Client: The target is a cupin domain-containing protein from Hyphomicrobiales, possibly a single domain of it: MTGASQTVITRAEERPREAWDDPAKGSVAWHTLFSADITPTDSLSAGIAILPPGGTNPPHRHAEAELYFILEGNGVLTVDGLESPVGKGAAIFIPGQAWHSLRNEGDAELRLFYVFPTGRFSDVIYEFSD

The starting nanobody is: QVQLQESGGGLVQAGSSLRLACAATGSTRNIRNMGWYRQAPGKQRGMVAIISRSGRTKYADSVKGRFTISRDNAKNTVYLQMNSLKPEDTATYYCHAQYLEISPEYHRMKDYWGQGTQVTVSS

Modelled complex:
């Protein structure tokens, strides 16, 4: 495909599980659903992120704003130092450049749908704090 | 699987320019972001500049407008043009590459680091 976008219908089970190798980047895993890196799509990238019990997506930021929709489980979202409990059905807008983290303090899996307003996930440059 | 070799460091006067280069060898097909980090004695390693495979860039605030990162994907080489150097820029500069390790069941984003090249800026 040479740049023309198409309808794509997919599910997490059809995508490889991805993770950071460095444990300092947490225990979050994800499945990329849409990204110009792998699908004939543009404008948006999106996927399913998973935090195991006790798992974390540690403090990080990127230029892009991000949406989360919580599919399953409960967690604690931190955005620029402000903690908010979140659970199934919560829709979350995270401003661009905001430091944010998510932790699963429960004993069940936390699953969420995430969206970036850029067509290629590999263009999202992550900055992690110490 | 990936080896990074930095070059171009040295001792220069404040206000001078240097250009660093980092060549990647080995399994280079799955390299994603590349970049430069620096570490001064007694400090933590910090990001200087990152460039994505498609050319999108990010810079530390302290170097914006003075440093330019660029990338030649055909040569698997990343460059850092450092202009208007200040004594505060003195550090060991490390090349970094983010690598997507692919397996049948999962993928992992791995980090590879060069050995570092010294940049010393005298006043």
């Amino acid at each position: 495909m040479t740049g023309a976008s198409q309808t794509v219908i997919t599910r997490a089970e059809e995508r490889p599980r991805e993770a950071w190798d460095d444990p300092a980047k947490g225990s979050v895993a994800w499945h990329t659903l849409f990204s110009a890196d792998i699908t004939p799509t543009d404008s948006l990238s999106a996927g399913i992120a998973i935090l195991p019990p006790g798992g974390t997506n540690p403090p990080h930021r990127h230029a892009e704003a991000e949406l989360y929709f919580i599919l399953e489980g409960n967690g604690v979202l931190t955005v620029d130092g402000l903690e908010s409990p979140v659970g199934k059905g919560a829709a979350i807008f995270i401003p661009g450049q905001a430091w944010h983290s998510l932790r699963n303090e429960g004993d069940a899996e936390l699953r969420l749908f995430y969206v970036f307003p850029t067509g290629r996930f590999s263009d999202v440059i992550y900055e992690f704090s110490d | 699987q990936v080896q990074l070799q930095e070059s171009g460091g040295g001792l220069v006067q404040a206000g001078s320019s240097l250009r660093l280069a980092c060549a990647a060898t080995g399994s280079t097909r799955n390299i994603r972001n590349m970049g430069w980090y620096r570490q001064a004695p007694g400090k933590q390693r910090g990001m200087v500049a990152i460039i994505s495979r498609s050319g999108r860039t990010k810079y530390a605030d302290s170097v914006k407008g003075r440093f330019t990162i660029s990338r030649d994907n055909a040569k698997n080489t990343v460059y850092l043009q450092m202009n208007s150097l200040k004594p505060e820029d003195t550090a060991t500069y490390y090349c970094h590459a983010q690598y997507l390790e692919i397996s049948p069941e999962y993928h992992r984003m791995k980090d590879y680091w060069g050995q570092g090249t010294q940049v010393t800026v005298s006043s």

Where does it sit?

Consultant: Across two patches, numbering each chain sequentially. CDR3 pairs backbone to backbone with the target's Arg17 to Asp21 stretch, and binder Asp111 forms a salt bridge with target Lys25. CDR2 covers target Asp123 and Ile125 and reaches the acidic Glu64 and Glu127. Every structure and outcome here is computed, not measured.

Client: Would T57S with H107F make the binder better?

Consultant: Probably not; it looks worse, and the model cannot place it reliably. Binder Thr57 only grazes target Ile125, while binder His107 rests against target Pro16 and makes backbone hydrogen bonds to Arg17 and Ala19. Phenylalanine may fit poorly there, but either mutation could be responsible.

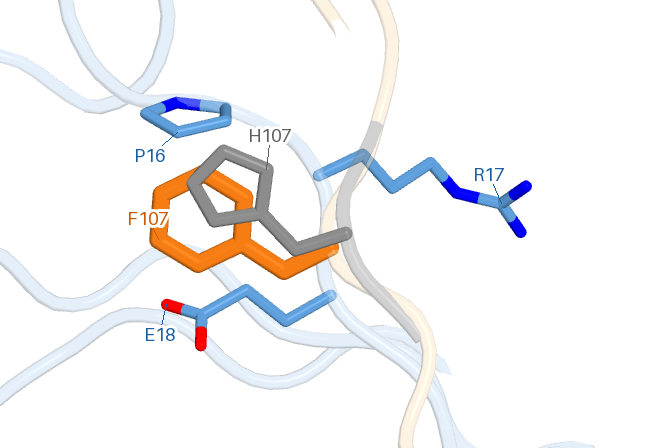
H107F overlaid on the starting pose near target Pro16, Arg17 and Glu18, with the old side chain gray, the new orange and target residues blue. Throughout, dashed lines are the polar contacts of just the one model drawn; the text goes by what most predictions agree on, which may be fewer bonds.

Client: Is binding gained or reduced with R56F and Y106F?

Consultant: Reduced, by prediction, with no dependable pose. Binder Arg56 has a salt bridge to target Glu64, which phenylalanine cannot make. Binder Tyr106, beside target Arg17, loses just its hydroxyl, so I suspect the missing charge, though this pair cannot settle it.

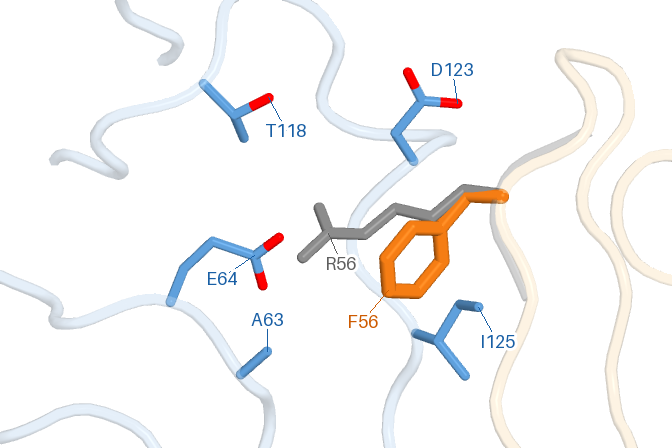
R56F overlaid on the starting pose near target Glu64 and Asp123.

Client: If T57M were made, would you call the result a stronger or weaker binder?

Consultant: Neither; it is predicted to be comparable. Methionine skims target Ile125 as threonine does, and binder Lys58 loses some contact with target Glu127. The longer chain apparently finds nothing to grip, so the starting design remains the current lead.

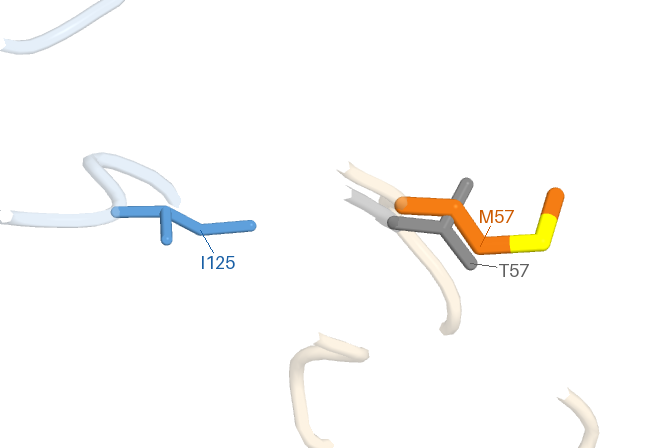
T57M beside target Ile125.

Client: How's binding affected by R108Y with K110G?

Consultant: Negatively, the model suggests, and the placement becomes uncertain. Binder Arg108 and Lys110 both lie against target Asp21. Removing both positive charges from beside an acid is a plausible cause.

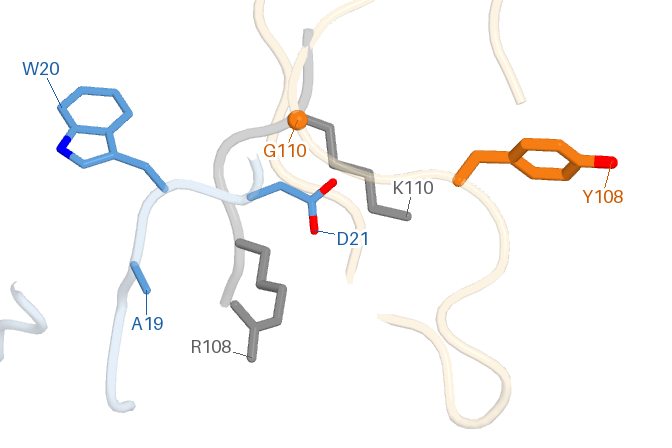
R108Y and K110G overlaid on the starting pose near target Ala19, Trp20 and Asp21.

Client: Would S54N improve the binder?

Consultant: Probably not; it looks worse, and no trustworthy pose emerges. Binder Ser54 hydrogen-bonds to target Asp123. Asparagine can donate such a bond too, but perhaps not with the geometry of a short hydroxyl side chain.

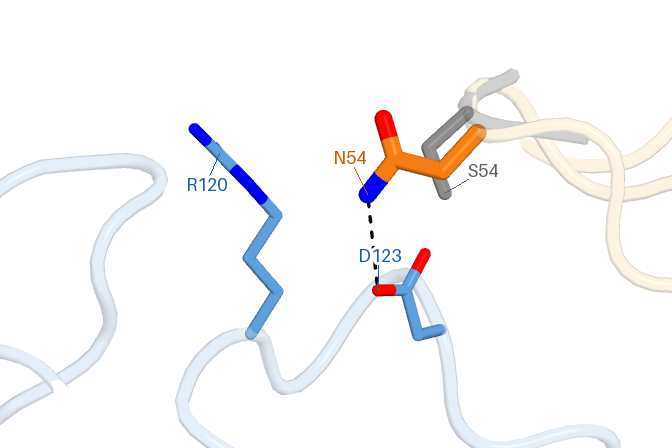
S54N near target Arg120 and Asp123.

Client: Do we gain or lose binding with E105G?

Consultant: A gain is predicted, making this the current lead. Binder Glu105 only brushes target Pro16 and Arg17, whereas glycine makes a backbone hydrogen bond to Arg17. Binder Arg108 also gains a salt bridge to target Asp21. Glycine's flexibility may let the loop settle against the strand.

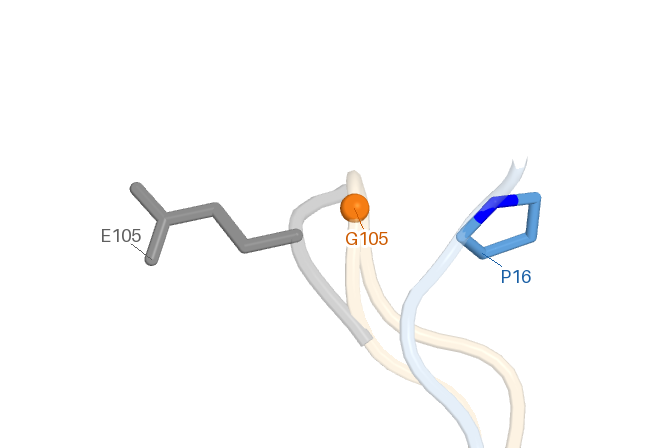
E105G beside target Pro16.

Client: With D111S, is the binder stronger or weaker?

Consultant: Much weaker in the prediction, with no reliable placement. Binder Asp111 sits near the like-charged target Asp22 but pairs with Lys25. Serine removes both repulsion and salt bridge, and the bridge seems to matter far more.

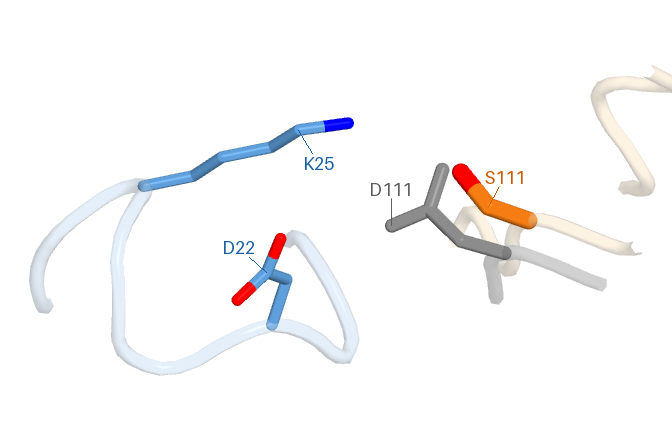
D111S near target Asp22 and Lys25.

Client: How do S52T and Y106E affect binding?

Consultant: Positively, as modelled, and both enter the current lead. Binder Thr52 keeps serine's contact with target Ile125, while Glu106 turns simple contact with target Arg17 into a salt bridge. Binder Arg108 swaps its bridge to target Asp21 for a hydrogen bond to the Trp20 backbone, and binder Lys58 loses some contacts. The new charge pairing may help, but the credit cannot be divided.

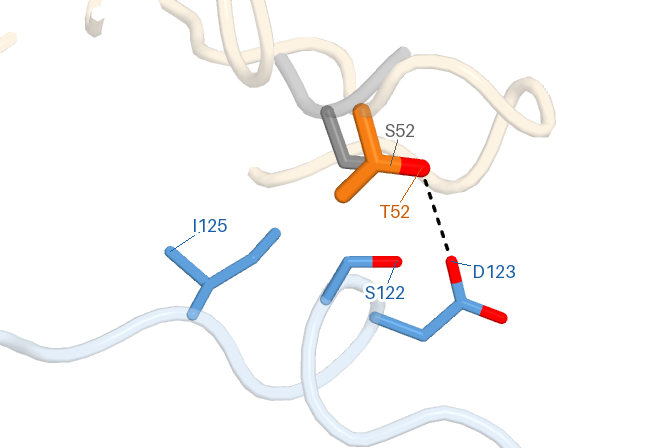
S52T near target Ser122, Asp123 and Ile125.

Client: Would S54P with R56T make it better?

Consultant: Probably not; it looks worse. Binder Pro54 still touches target Asp123 but cannot donate serine's hydrogen bond. Binder Thr56 does bond to Asp123, yet gives up arginine's salt bridge to target Glu64. Either loss could explain it.

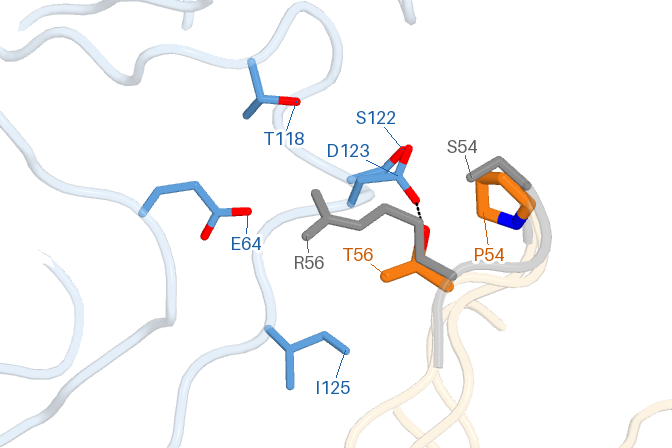
R56T and S54P near target Glu64 and Asp123.

Client: Is binding gained or reduced with R32L and T52Y?

Consultant: Sharply reduced, the model says, and it finds no convincing pose. Binder Arg32 has only marginal contact with target Ser122, while binder Thr52 sits against target Ile125. A tyrosine ring may crowd that spot, though the leucine could also contribute.

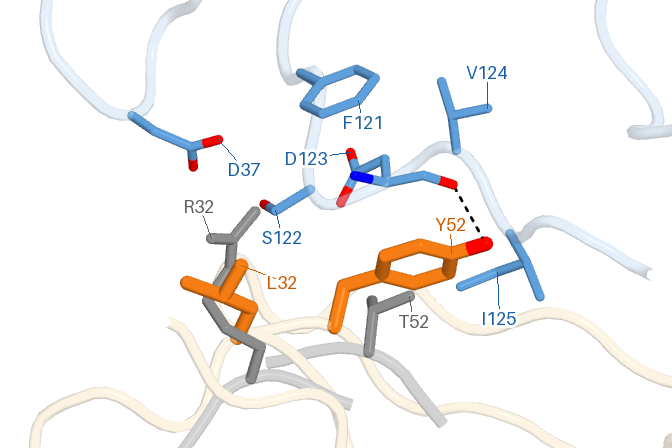
T52Y and R32L near target Asp37, Ser122, Asp123 and Ile125.

Client: Would you call H107I stronger or weaker?

Consultant: Stronger, by prediction, so it becomes the current lead. Isoleucine keeps histidine's backbone bonds and its contact with target Pro16, and adds Glu18. Binder Arg108 trades its target Trp20 bond back for the Asp21 bridge, and binder Met109 reaches target Trp30. Beta-branched residues favor extended backbones, which may explain why isoleucine suits a site where the phenylalanine candidate fares worse.

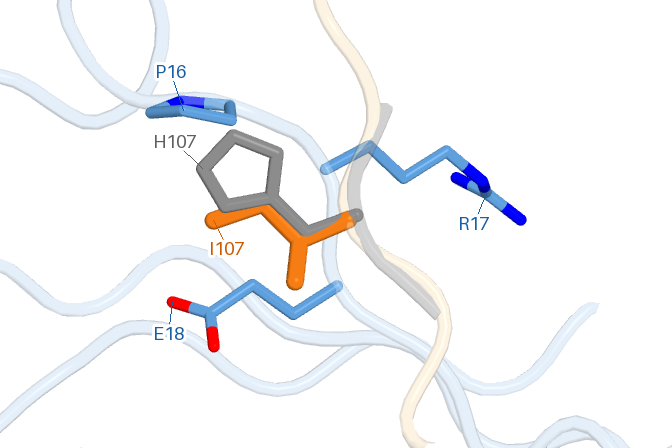
H107I near target Pro16, Arg17 and Glu18.

Client: What does R108N do to binding?

Consultant: It is predicted to hurt badly. Binder Arg108 lies along target Asp21 and forms a salt bridge with it; the shorter, neutral asparagine merely grazes target Ala19. This single mutation suggests that reach and positive charge matter here.

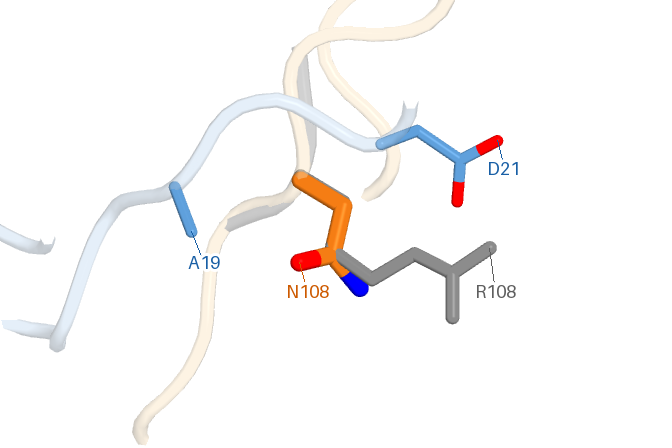
R108N near target Ala19 and Asp21.

Client: Would I50W and S54H be an improvement?

Consultant: Probably not; the pair looks worse. Binder Trp50 contacts target Ile125 just as isoleucine does. Binder His54 bonds to target Arg120 instead of Asp123, and binder Asn33 gains a bond to the target's Ser122 backbone. New contacts apparently fail to offset the lost Asp123 bond or the added bulk.

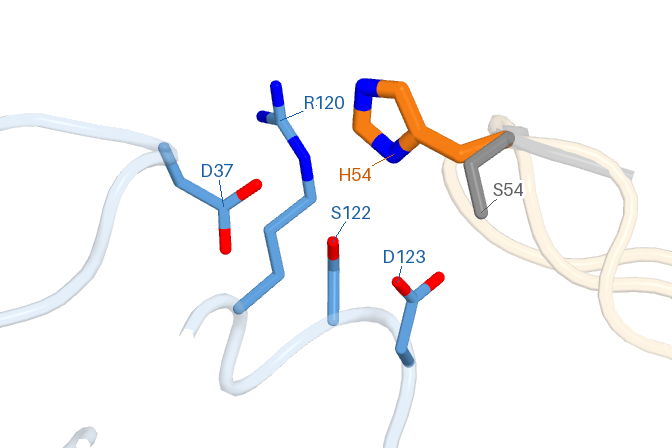
S54H near target Arg120 and Asp123.

Client: Is binding gained or lost with T52R?

Consultant: The model shows a large loss and no credible pose. In the current lead, binder Thr52 hydrogen-bonds to target Asp123 and nestles against both it and Ile125. Arginine's charge should suit an aspartate, so size is the likelier problem, as with tyrosine.

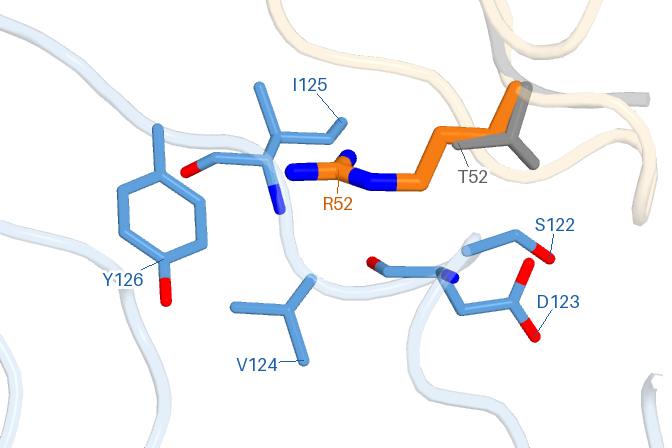
T52R overlaid on the current lead's pose near target Asp123 and Ile125.

Client: If K58R and M109L were made, would the binder be stronger or weaker?

Consultant: Stronger, as computed, and both join the current lead. Binder Arg58 keeps lysine's bridge to target Glu127 and adds a hydrogen bond to Gln97, despite the like-charged Arg61 nearby. Binder Leu109 retains methionine's backbone bonds and its contacts with target Trp20 and Trp30. The bridge from binder Glu106 to target Arg17, which had lapsed, returns. Neither mutation can take sole credit.

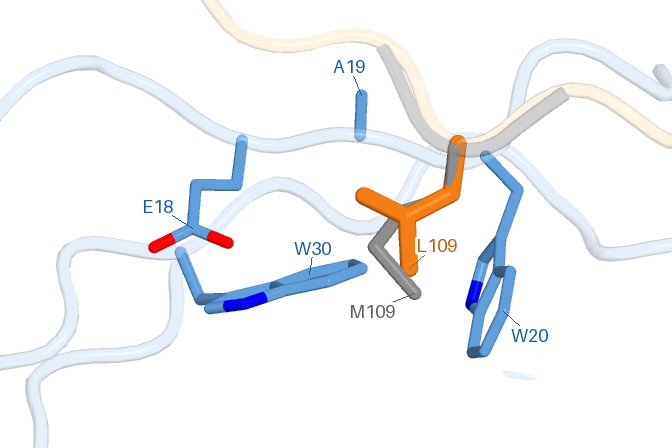
M109L near target Trp20 and Trp30.

Client: How's binding affected by N33Q with S54T?

Consultant: Positively, in the prediction, and both are carried forward. Binder Asn33 hardly reaches the target, but glutamine, one carbon longer, bonds to the backbone of target Ser122 and Val124 and leans on Ile125. Binder Thr54 keeps the hydroxyl bond to target Asp123 while fitting against it more closely. Both may contribute.

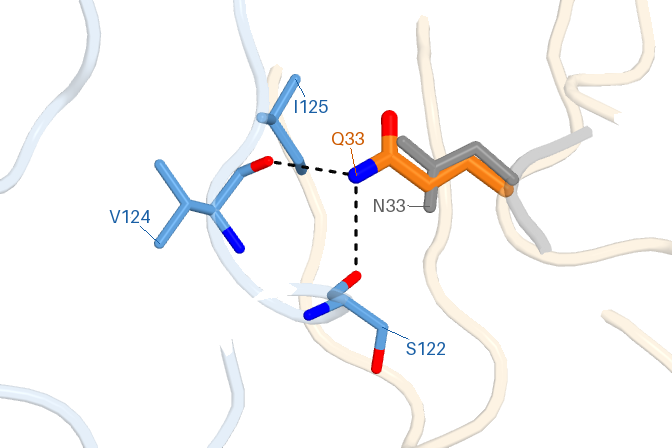
N33Q near target Ser122, Val124 and Ile125.

Client: Would Q33V make the binder better?

Consultant: Probably not; it looks worse. Valine loses both of glutamine's hydrogen bonds and only brushes target Ser122. Binder Arg32 drops a salt bridge with target Asp37 and bonds to the backbone of Phe121 and Val124, apparently without compensating. That argues for a long polar side chain at binder position 33.

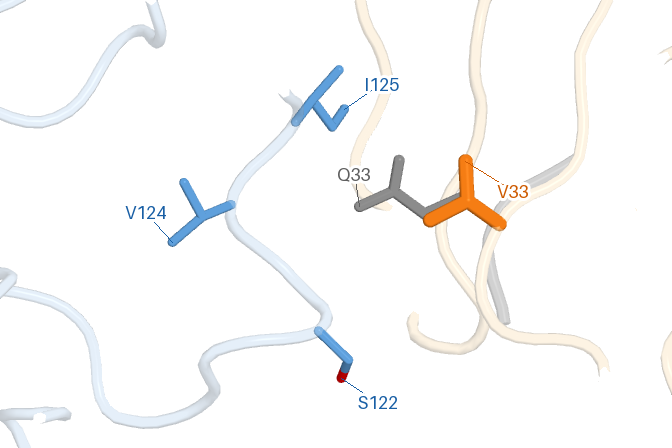
Q33V near target Ser122, Val124 and Ile125.

Client: Is binding gained or reduced with L109F?

Consultant: Neither; it is predicted to be about unchanged, so leucine stays. Phenylalanine keeps the backbone bonds and both tryptophan contacts, adding target Glu18, Ala19 and Phe121. Binder Arg32 meanwhile leaves target Asp37 for Phe121. These shifts may cancel, but the contacts give no clear explanation.

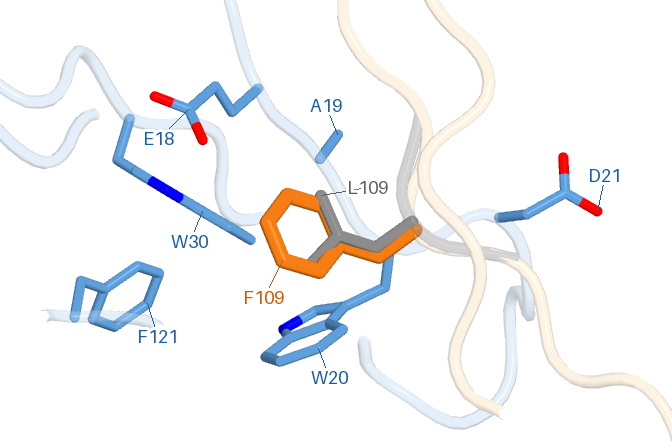
L109F near target Trp20, Trp30 and Phe121.

Client: Which design is best overall?

Consultant: The one carrying N33Q, S52T, S54T, K58R, E105G, Y106E, H107I and M109L. It is predicted to bind far better than the start, with a confidently modelled interface: QVQLQESGGGLVQAGSSLRLACAATGSTRNIRQMGWYRQAPGKQRGMVAIITRTGRTRYADSVKGRFTISRDNAKNTVYLQMNSLKPEDTATYYCHAQYLEISPGEIRLKDYWGQGTQVTVSS

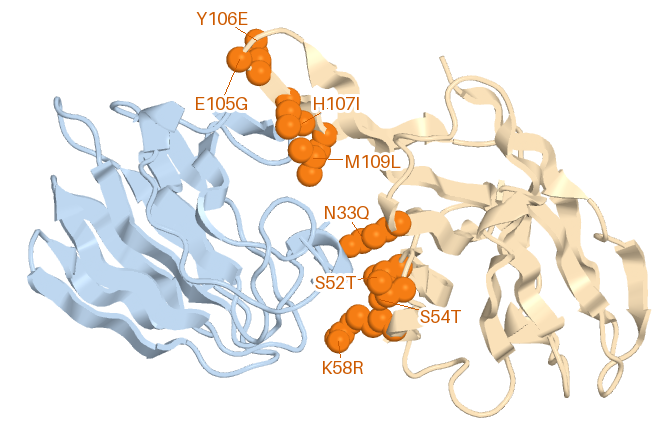
The final complex, with the target pale blue, the binder pale orange and side chains that differ from the start as orange spheres.

Client: What does this target want from a binder?

Consultant: The predictions favor a CDR3 that pairs with the backbone of target Arg17, Ala19 and Asp21. On the binder, that goes with glycine at 105, isoleucine at 107 and a hydrophobic residue at 109 against the target's tryptophans. Binder Arg108 and Asp111, facing target Asp21 and Lys25, are the charges most clearly worth keeping. Binder Glu106 is less certain, since its salt bridge is absent from the final model.

At the other patch, they favor small hydroxyl side chains at binder 52 and 54 for target Asp123, glutamine at 33 for the exposed backbone, and positive charges at 56 and 58 for target Glu64 and Glu127. Avoid bulk at binder 52, losing the hydroxyl at 54, and neutralizing 108 or 111. Extra contact alone does not guarantee a better prediction.